The target is small ribosomal subunit protein uS4 from Methanocorpusculum labreanum.

Target sequence: MGYPGKNTKQYSSPKRRFEKSRIESERVLAITYGLRNKREIWRATEVLRKHRSGAREVLAMTSSIGEAPKTIARRDELVGTLQRYGLLGPDAAMDNILSLKVEDILERRLQTIVYRKGLARSPKQARQLITHGHIAINGQRVSVPSYMVSIAEEAGIMYYATSSLGDEANGERQRIMNQRA

Starting nanobody sequence: QVQLQESGGGLVQAGGSLRLSCTTSGRTLSNATMSWFRQAPGEEREFVGAIRSSSGSTYYADSVKGRFTISRDNAKNTFYLQMNSLKTEDTAVYYCAASPRPSFSTSPGYYDYWGQGTQVTVSS

Backbone model:
């Protein structure tokens, strides 16, 4: 038969298109953020899912039992965590949490912030600098690219005290400064 | 696609006040974060503060907390930096910046769009 629009074609096509689109968006994210593999995206997606689930739970509690002490405590814990990491502002509404995307989580990775601060030429170089011990937060070396940076820590990210990249005469430091200028 | 223009800079005596404006044009950024940075001669750009466009929530650097306020006029596509109790160390070129992402960040590279800057000079 040939009646257009019947569900048989739509079931197959949308399912395959959605998976292909997801695979491509994950590839773009991995390139954009300099990630080694898709598991890093899946971990960030899981972090996001947990925050969104917490927000929905608080909204549901508010609808059923109002602003009881239990509801307020749960809300304050969730909001406080997200505020610490710069994902929410001091007066953010619960609905703002539902609009967060996986990119927002990836932006708080030390790897990403090292690049955004101009300490590396690329997200991939940022990863290398971190793993090789060239990056410190408030004087303490941190060698984990996936470290989640709080907004309070962000200003304290710099080259580790004994890193040769701390010397502006260093050739690679000059390349970074020139490319990021 | 997004264009930013600062205005309102100038010379002011220490202890005085000044209000900077940043007008946005072009594509509207929903869920954007708008920020102010400043750069004194010989220094790197320093984060001053930011506002999330959707909620109006603000975040300030410790050096300006209590003296500076960021606000927004949605109808005019403009956001402001109200600077009170100005000190000579506040002398700098002030830049507005925007990110299409909603998180706060003190890193200049987080912000995709930048204005040209406006000079603020605080005399003793």
């Amino acid at each position: 038969m040939g009646y257009p629009g019947k569900n048989t074609k739509q079931y197959s096509s949308p399912k395959r298109r959605f998976e292909k689109s997801r695979i491509e968006s994950e590839r773009v994210l991995a390139i954009t953020y300099g990630l080694r593999n898709k598991r890093e995206i899946w971990r960030a997606t899981e972090v996001l899912r947990k925050h969104r689930s917490g927000a929905r739970e608080v909204l549901a509690m508010t609808s059923s039992i109002g602003e009881a002490p239990k509801t307020i405590a749960r809300r304050d814990e969730l909001v406080g965590t997200l505020q610490r990491y710069g994902l929410l502002g001091p007066d953010a509404a619960m609905d703002n949490i539902l609009s967060l995307k996986v990119e927002d989580i990836l932006e708080r990775r030390l790897q990403t912030i090292v690049y955004r601060k101009g300490l590396a030429r690329s997200p991939k170089q940022a990863r290398q600098l971190i793993t090789h011990g060239h990056i410190a937060i408030n004087g303490q070396r941190v060698s984990v690219p996936s470290y989640m940076v709080s907004i309070a820590e962000e200003a304290g990210i710099m080259y580790y005290a004994t890193s040769s990249l701390g010397d502006e005469a260093n050739g690679e430091r000059q390349r970074i400064m020139n490319q990021r200028a | 696609q997004v264009q930013l223009q600062e205005s309102g800079g100038g010379l002011v005596q220490a202890g005085g006040s000044l209000r900077l404006s940043c007008t946005t044009s072009g594509r509207t950024l929903s869920n954007a974060t708008m920020s102010w940075f400043r750069q004194a001669p010989g220094e790197e750009r320093e984060f001053v503060g930011a506002i999330r466009s959707s909620s109006g929530s603000t975040y300030y650097a410790d050096s300006v907390k209590g003296r500076f306020t960021i606000s927004r006029d949605n109808a005019k596509n403009t956001f402001y930096l109200q600077m009170n109790s100005l000190k000579t160390e506040d002398t700098a070129v002030y830049y507005c910046a925007a990110s299409p992402r909603p998180s706060f960040s003190t890193s200049p590279g987080y912000y995709d769009y930048w204005g040209q800057g406006t000079q603020v000079t605080v005399s003793s």

All structures and binding outcomes here are computed predictions, not measurements.

Trial 1 puts Asn31→Asp/Pro102→Leu/Pro108→Glu into the nanobody (numbered sequentially). Pro102 in CDR3 rests against target Asp104, while Asn31 and Pro108 only graze target Ser99 and Arg116, respectively. The variant's predicted affinity comes out far ahead of the start, making it the working design. Leu102 lies against target Ser99 and Leu100, with a backbone hydrogen bond to Asp104, and binder Phe104 gains packing against target Gly86. Asp31 and Glu108 make little contact, so leucine's added packing is a plausible cause, though it is not tested alone.

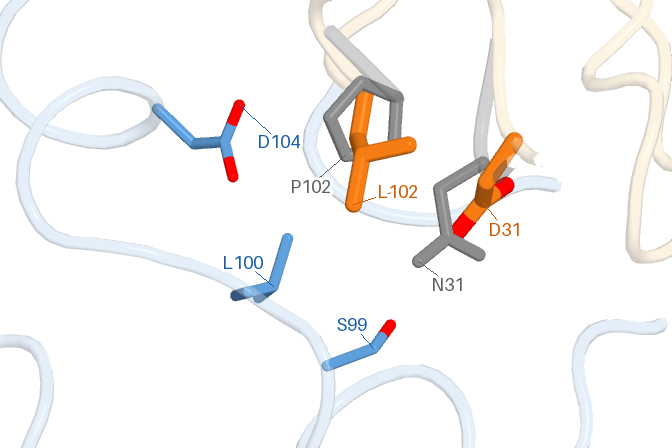
Pro102→Leu and Asn31→Asp with target Ser99, Leu100 and Asp104; old side chains are gray, new ones orange and target residues blue. The close-ups each come from a single predicted structure, whose polar contacts are dashed; the text follows the consensus of the predictions, so the two can differ.

Trial 2 is Arg101→Lys in CDR3, where the arginine forms a salt bridge with target Glu107 close to the like-charged Arg116. With lysine in place, predicted binding rises, and the mutation is kept. The salt bridge and nearby positive charge both remain, while binder Leu102 loses touch with target Leu100. These contacts do not explain the gain.

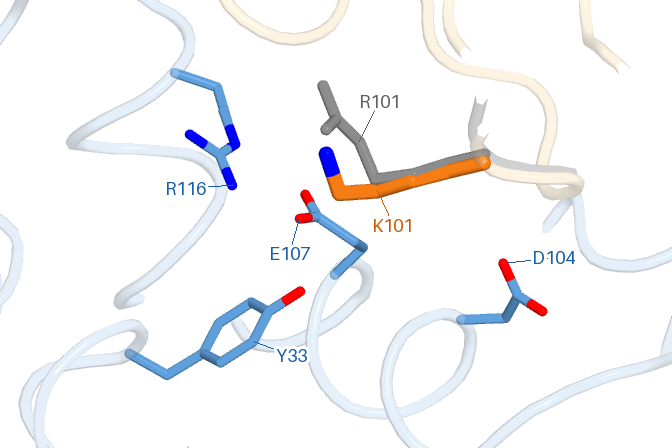
Arg101→Lys with target Asp104, Glu107 and Arg116.

Trial 3 combines Ser53→Ala/Lys101→Arg/Leu102→Ala. Ser53 has no lasting contact, Lys101 pairs with target Glu107, and Leu102 touches target Ser99 and Asp104. The set makes modelled binding much weaker and is dropped. Ala102 keeps the backbone bond to Asp104 but no longer reaches Ser99. That lost packing may add to the cost of undoing trial 2.

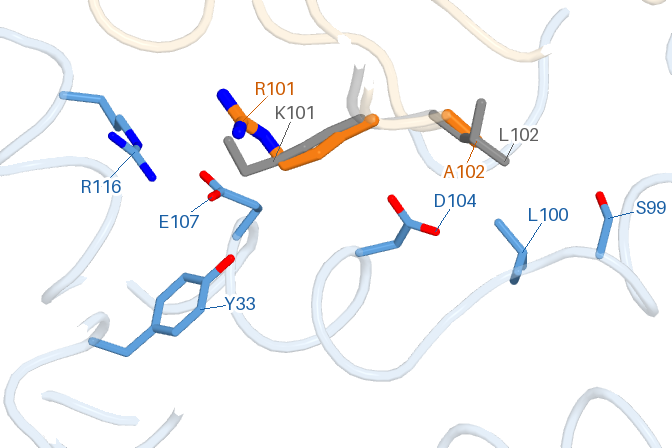
Lys101→Arg and Leu102→Ala with target Ser99, Asp104, Glu107 and Arg116.

Trial 4, Ser103→Gln/Ser105→Asn/Tyr110→His, changes CDR3 residues that contact target Leu87, Glu154 and Glu107, respectively. The variant is predicted to bind the target far worse and is set aside. It cannot be placed reliably on the target. Larger residues may crowd the serine sites, but no single mutation can be blamed.

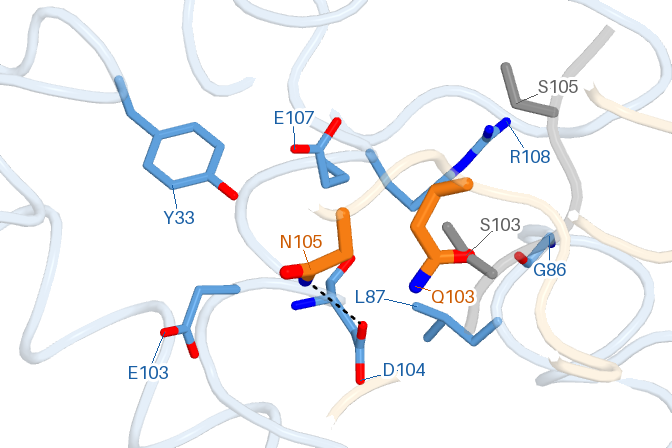
Ser103→Gln and Ser105→Asn with target Leu87, Asp104, Glu107 and Arg108.

Trial 5, Leu102→His, replaces the side chain lying against target Ser99. Against the working design, it is predicted to give what is probably a poorer binder, so leucine stays. Histidine hydrogen-bonds to target Asp104 and the Ser99 backbone, and touches the target's own Lys101. These extra polar contacts may not repay the cost of removing water from the ring.

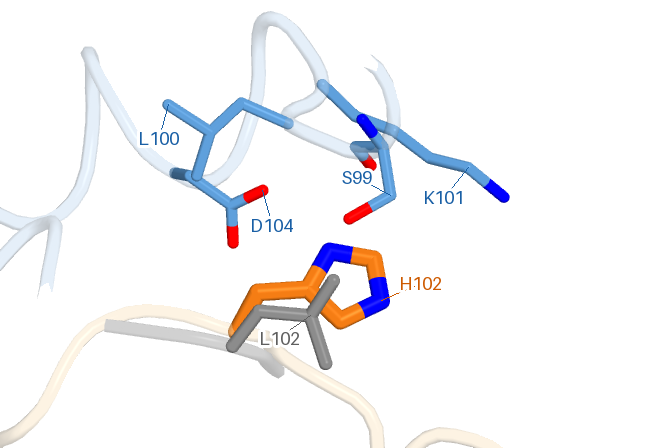
Leu102→His with target Ser99, Leu100, Lys101 and Asp104.

Trial 6 is Ser107→Arg. The serine sits against target Arg116 and Lys117 and bonds to Glu154 through both backbone and hydroxyl. Here the mutation sharply lowers predicted binding and is rejected. The nanobody adopts another pose, with Arg107 just brushing target Pro90 and Asp91. A long cation probably fits badly beside two basic residues.

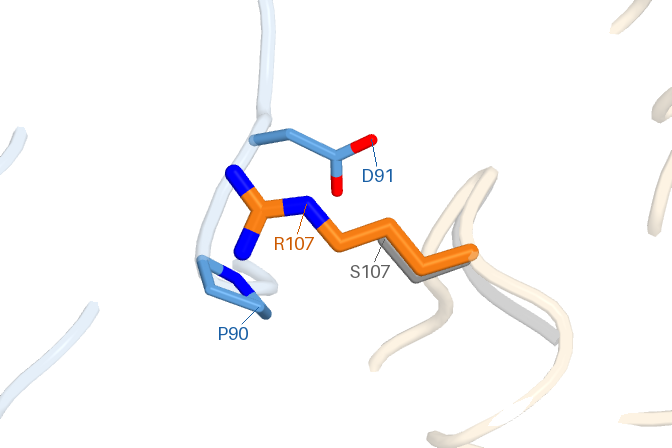
Ser107→Arg with target Pro90 and Asp91, the old binder overlaid on the new pose.

Trial 7, Tyr110→Glu, replaces a ring resting on target Glu107. The variant's computed affinity comes out far behind the working design, which keeps tyrosine. No dependable binding pose emerges. Losing the ring and setting one carboxylate beside another are both likely costs.

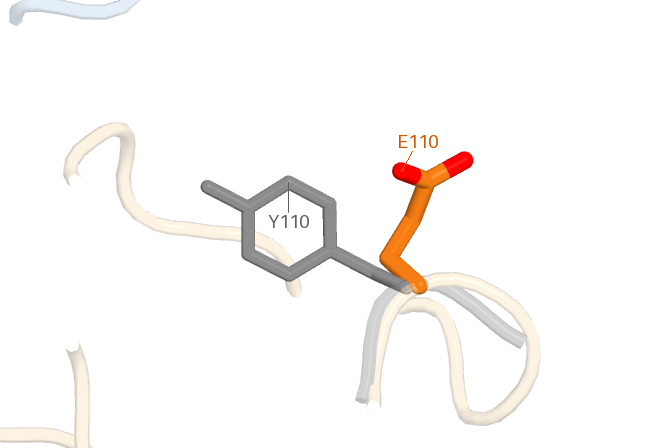
Tyr110→Glu, the old binder overlaid on the new pose, with no target residue near enough to draw.

Trial 8 is Thr106→Arg. The threonine touches target Ile151, and its backbone bonds to Glu154. With arginine in place, predicted binding falls steeply, so threonine stays. Arg106 keeps both contacts and also leans on Glu154, but binder Lys101 loses its salt bridge to target Glu107. Accommodating the bulk may disturb the rest of the loop.

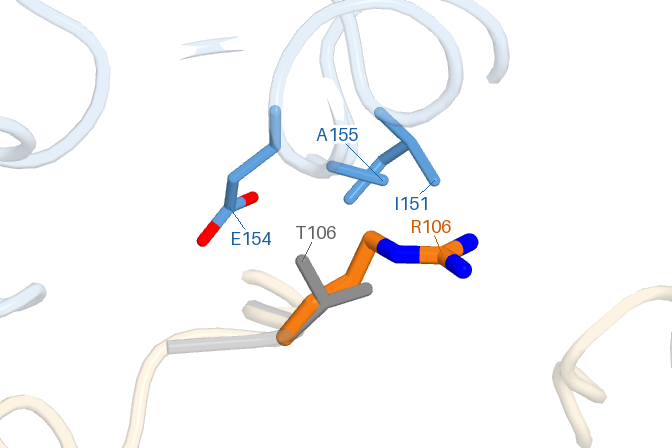
Thr106→Arg with target Ile151, Glu154 and Ala155.

Trial 9 tests Thr106→Lys at the same site by target Ile151 and Glu154. It makes modelled binding weaker and is discarded. The pose changes, and the Lys106 backbone bonds to target Asp91 instead. Long positive side chains seem ill suited to this position despite the nearby glutamate.

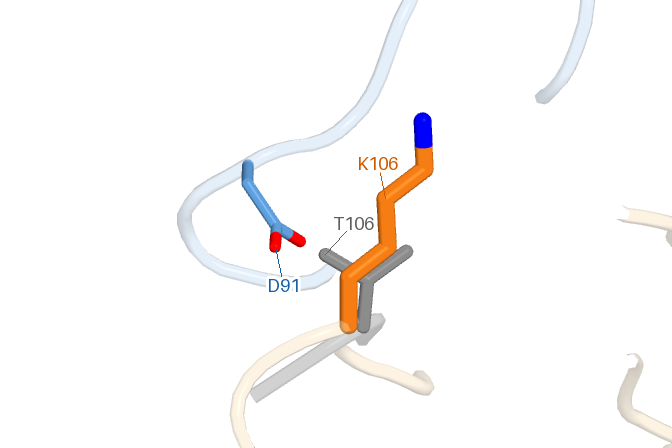
Thr106→Lys with target Asp91, the old binder overlaid on the new pose.

Trial 10 is Phe104→Lys. The phenylalanine covers target Gly86, Leu88 and Gly89, and its backbone bonds to Gly86 and Arg108. The variant is expected to bind far worse and is not kept. Its placement on the target is uncertain. A flexible, charged chain is probably a poor substitute for a flat ring against this glycine-rich loop.

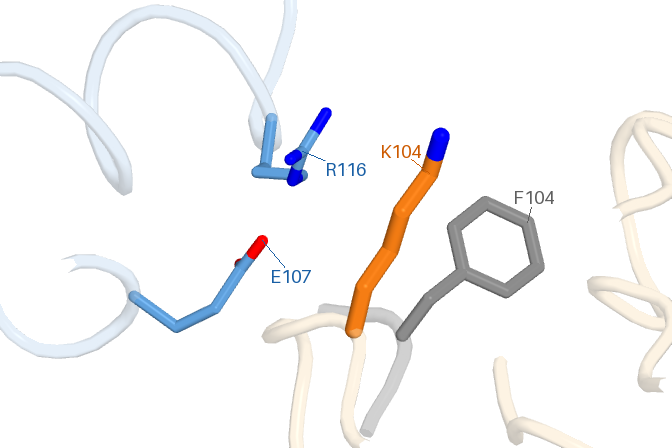
Phe104→Lys with target Glu107 and Arg116, the old binder overlaid on the new pose.

Trial 11, Ser103→Trp, changes the residue touching target Leu87. Against the working design, it is predicted to give a much poorer binder, so serine stays. The complex has no well-defined arrangement, which suggests that the site lacks room for so large a ring.

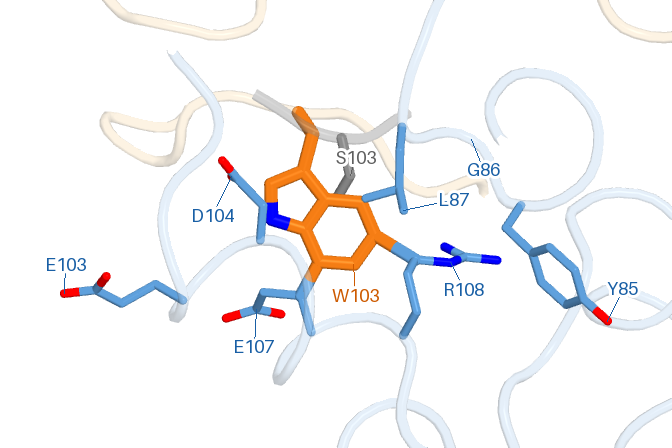
Ser103→Trp with target Tyr85, Leu87, Asp104 and Arg108.

Trial 12 combines Arg52→Phe/Ser107→Thr/Tyr110→Phe. Arg52 in CDR2 bonds to the backbone of target Leu87, Ser107 contacts target Arg116, Lys117 and Glu154, and Tyr110 rests on target Glu107. Here the mutations keep predicted binding about steady and are not adopted. Phe52 lies against target Leu88 and Gly89, which binder Phe104 no longer touches, while Thr107 and Phe110 preserve their predecessors' contacts. Gains and losses may cancel.

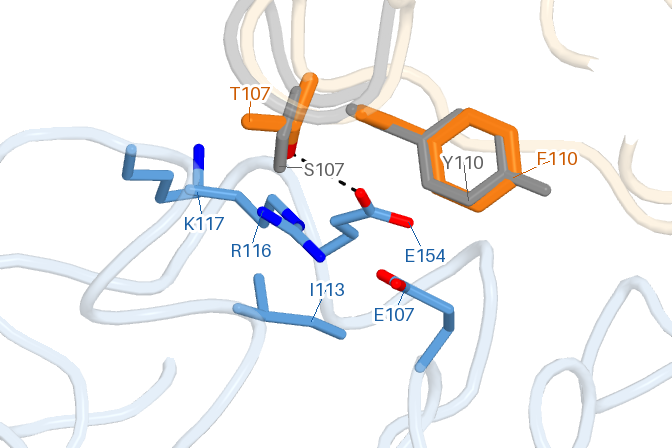
Ser107→Thr and Tyr110→Phe with target Glu107, Arg116, Lys117 and Glu154.

Trial 13, Tyr59→Met, alters the CDR2 residue against target Ile151. It makes computed binding slightly weaker, and tyrosine is retained. Methionine still reaches Ile151, and binder Ser57 gains contact with target Asp91. The rigid ring may simply pack a little better.

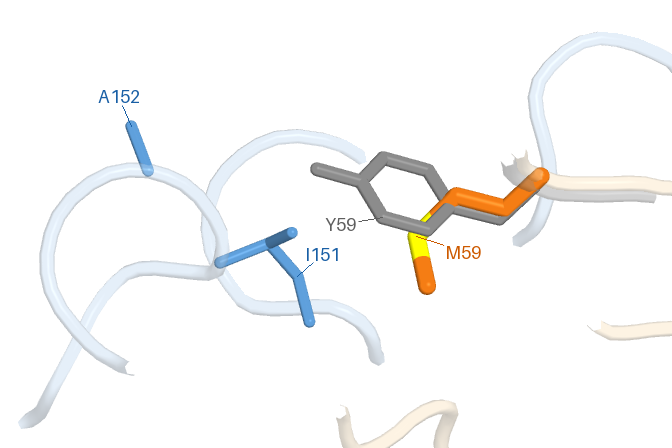
Tyr59→Met with target Ile151 and Ala152.

Trial 14 tests Ser107→Thr alone, beside target Arg116, Lys117 and Glu154. The variant is predicted to bind the target better and becomes the working design. Threonine keeps serine's contacts, including the hydrogen bonds to Glu154. Binder Arg52 gains a bond to the backbone of target Asn96, while binder Gly109 loses its backbone bond to Arg116. The added methyl may improve the fit or stiffen the loop, a benefit perhaps masked by the other mutations in trial 12.

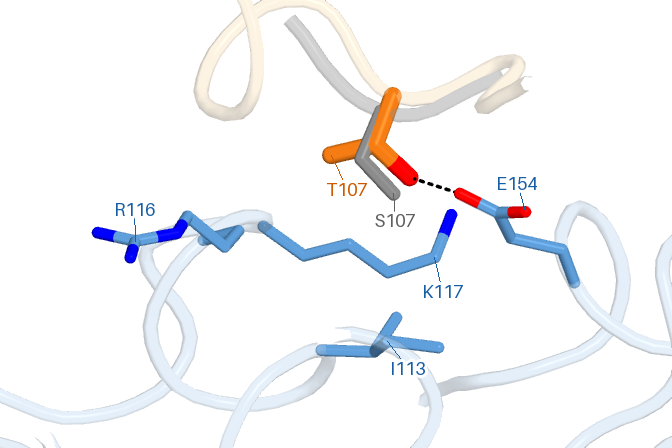
Ser107→Thr with target Ile113, Arg116, Lys117 and Glu154.

Trial 15, Phe104→Tyr, revisits the ring over target Gly86, Leu88 and Gly89. Its predicted affinity comes out about even with the working design, so phenylalanine stays. Tyrosine makes the same contacts, suggesting that the ring matters and the hydroxyl adds little.

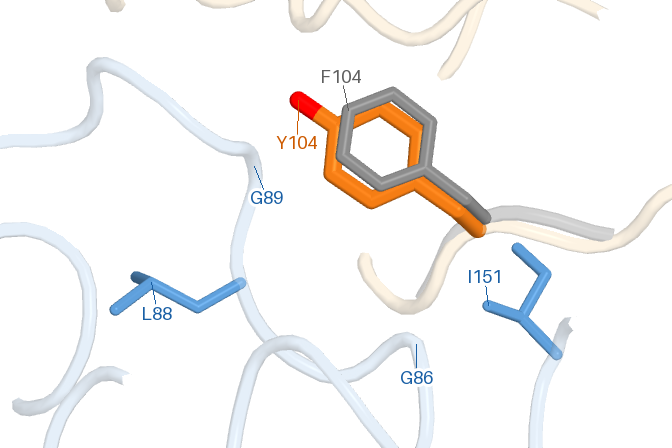
Phe104→Tyr with target Gly86, Leu88, Gly89 and Ile151.

The best design overall carries Asn31→Asp/Arg101→Lys/Pro102→Leu/Ser107→Thr/Pro108→Glu. It is predicted to bind far better than the start, with a confidently modelled interface.

Final sequence: QVQLQESGGGLVQAGGSLRLSCTTSGRTLSDATMSWFRQAPGEEREFVGAIRSSSGSTYYADSVKGRFTISRDNAKNTFYLQMNSLKTEDTAVYYCAASPKLSFSTTEGYYDYWGQGTQVTVSS

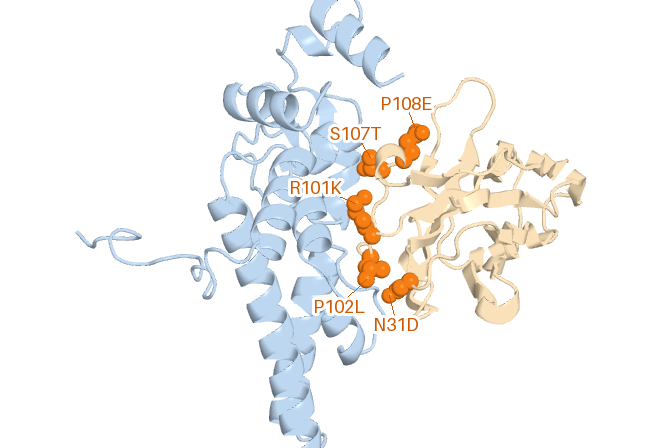
The final complex, with the target pale blue, the binder pale orange and side chains that differ from the start as orange spheres.

Against this target, the predictions favor an interface carried by CDR3. Binder position 101 prefers lysine to arginine opposite target Glu107, and leucine looks best at 102, against target Ser99. Position 104 needs an aromatic ring over target Gly86 to Gly89, and a ring also suits 110, against Glu107. Small hydroxyl-bearing residues fit between them: serine at 103 by target Leu87, then serine at 105 and threonine at 106 and 107 around target Glu154. In CDR2, tyrosine at 59 is slightly preferred to methionine against target Ile151.

The predictions disfavor a bulky residue at 103, long positive side chains at 104, 106 or 107, and glutamate at 110. Modest substitutions that preserve the loop's existing contacts generally fare better than large changes in its size or charge.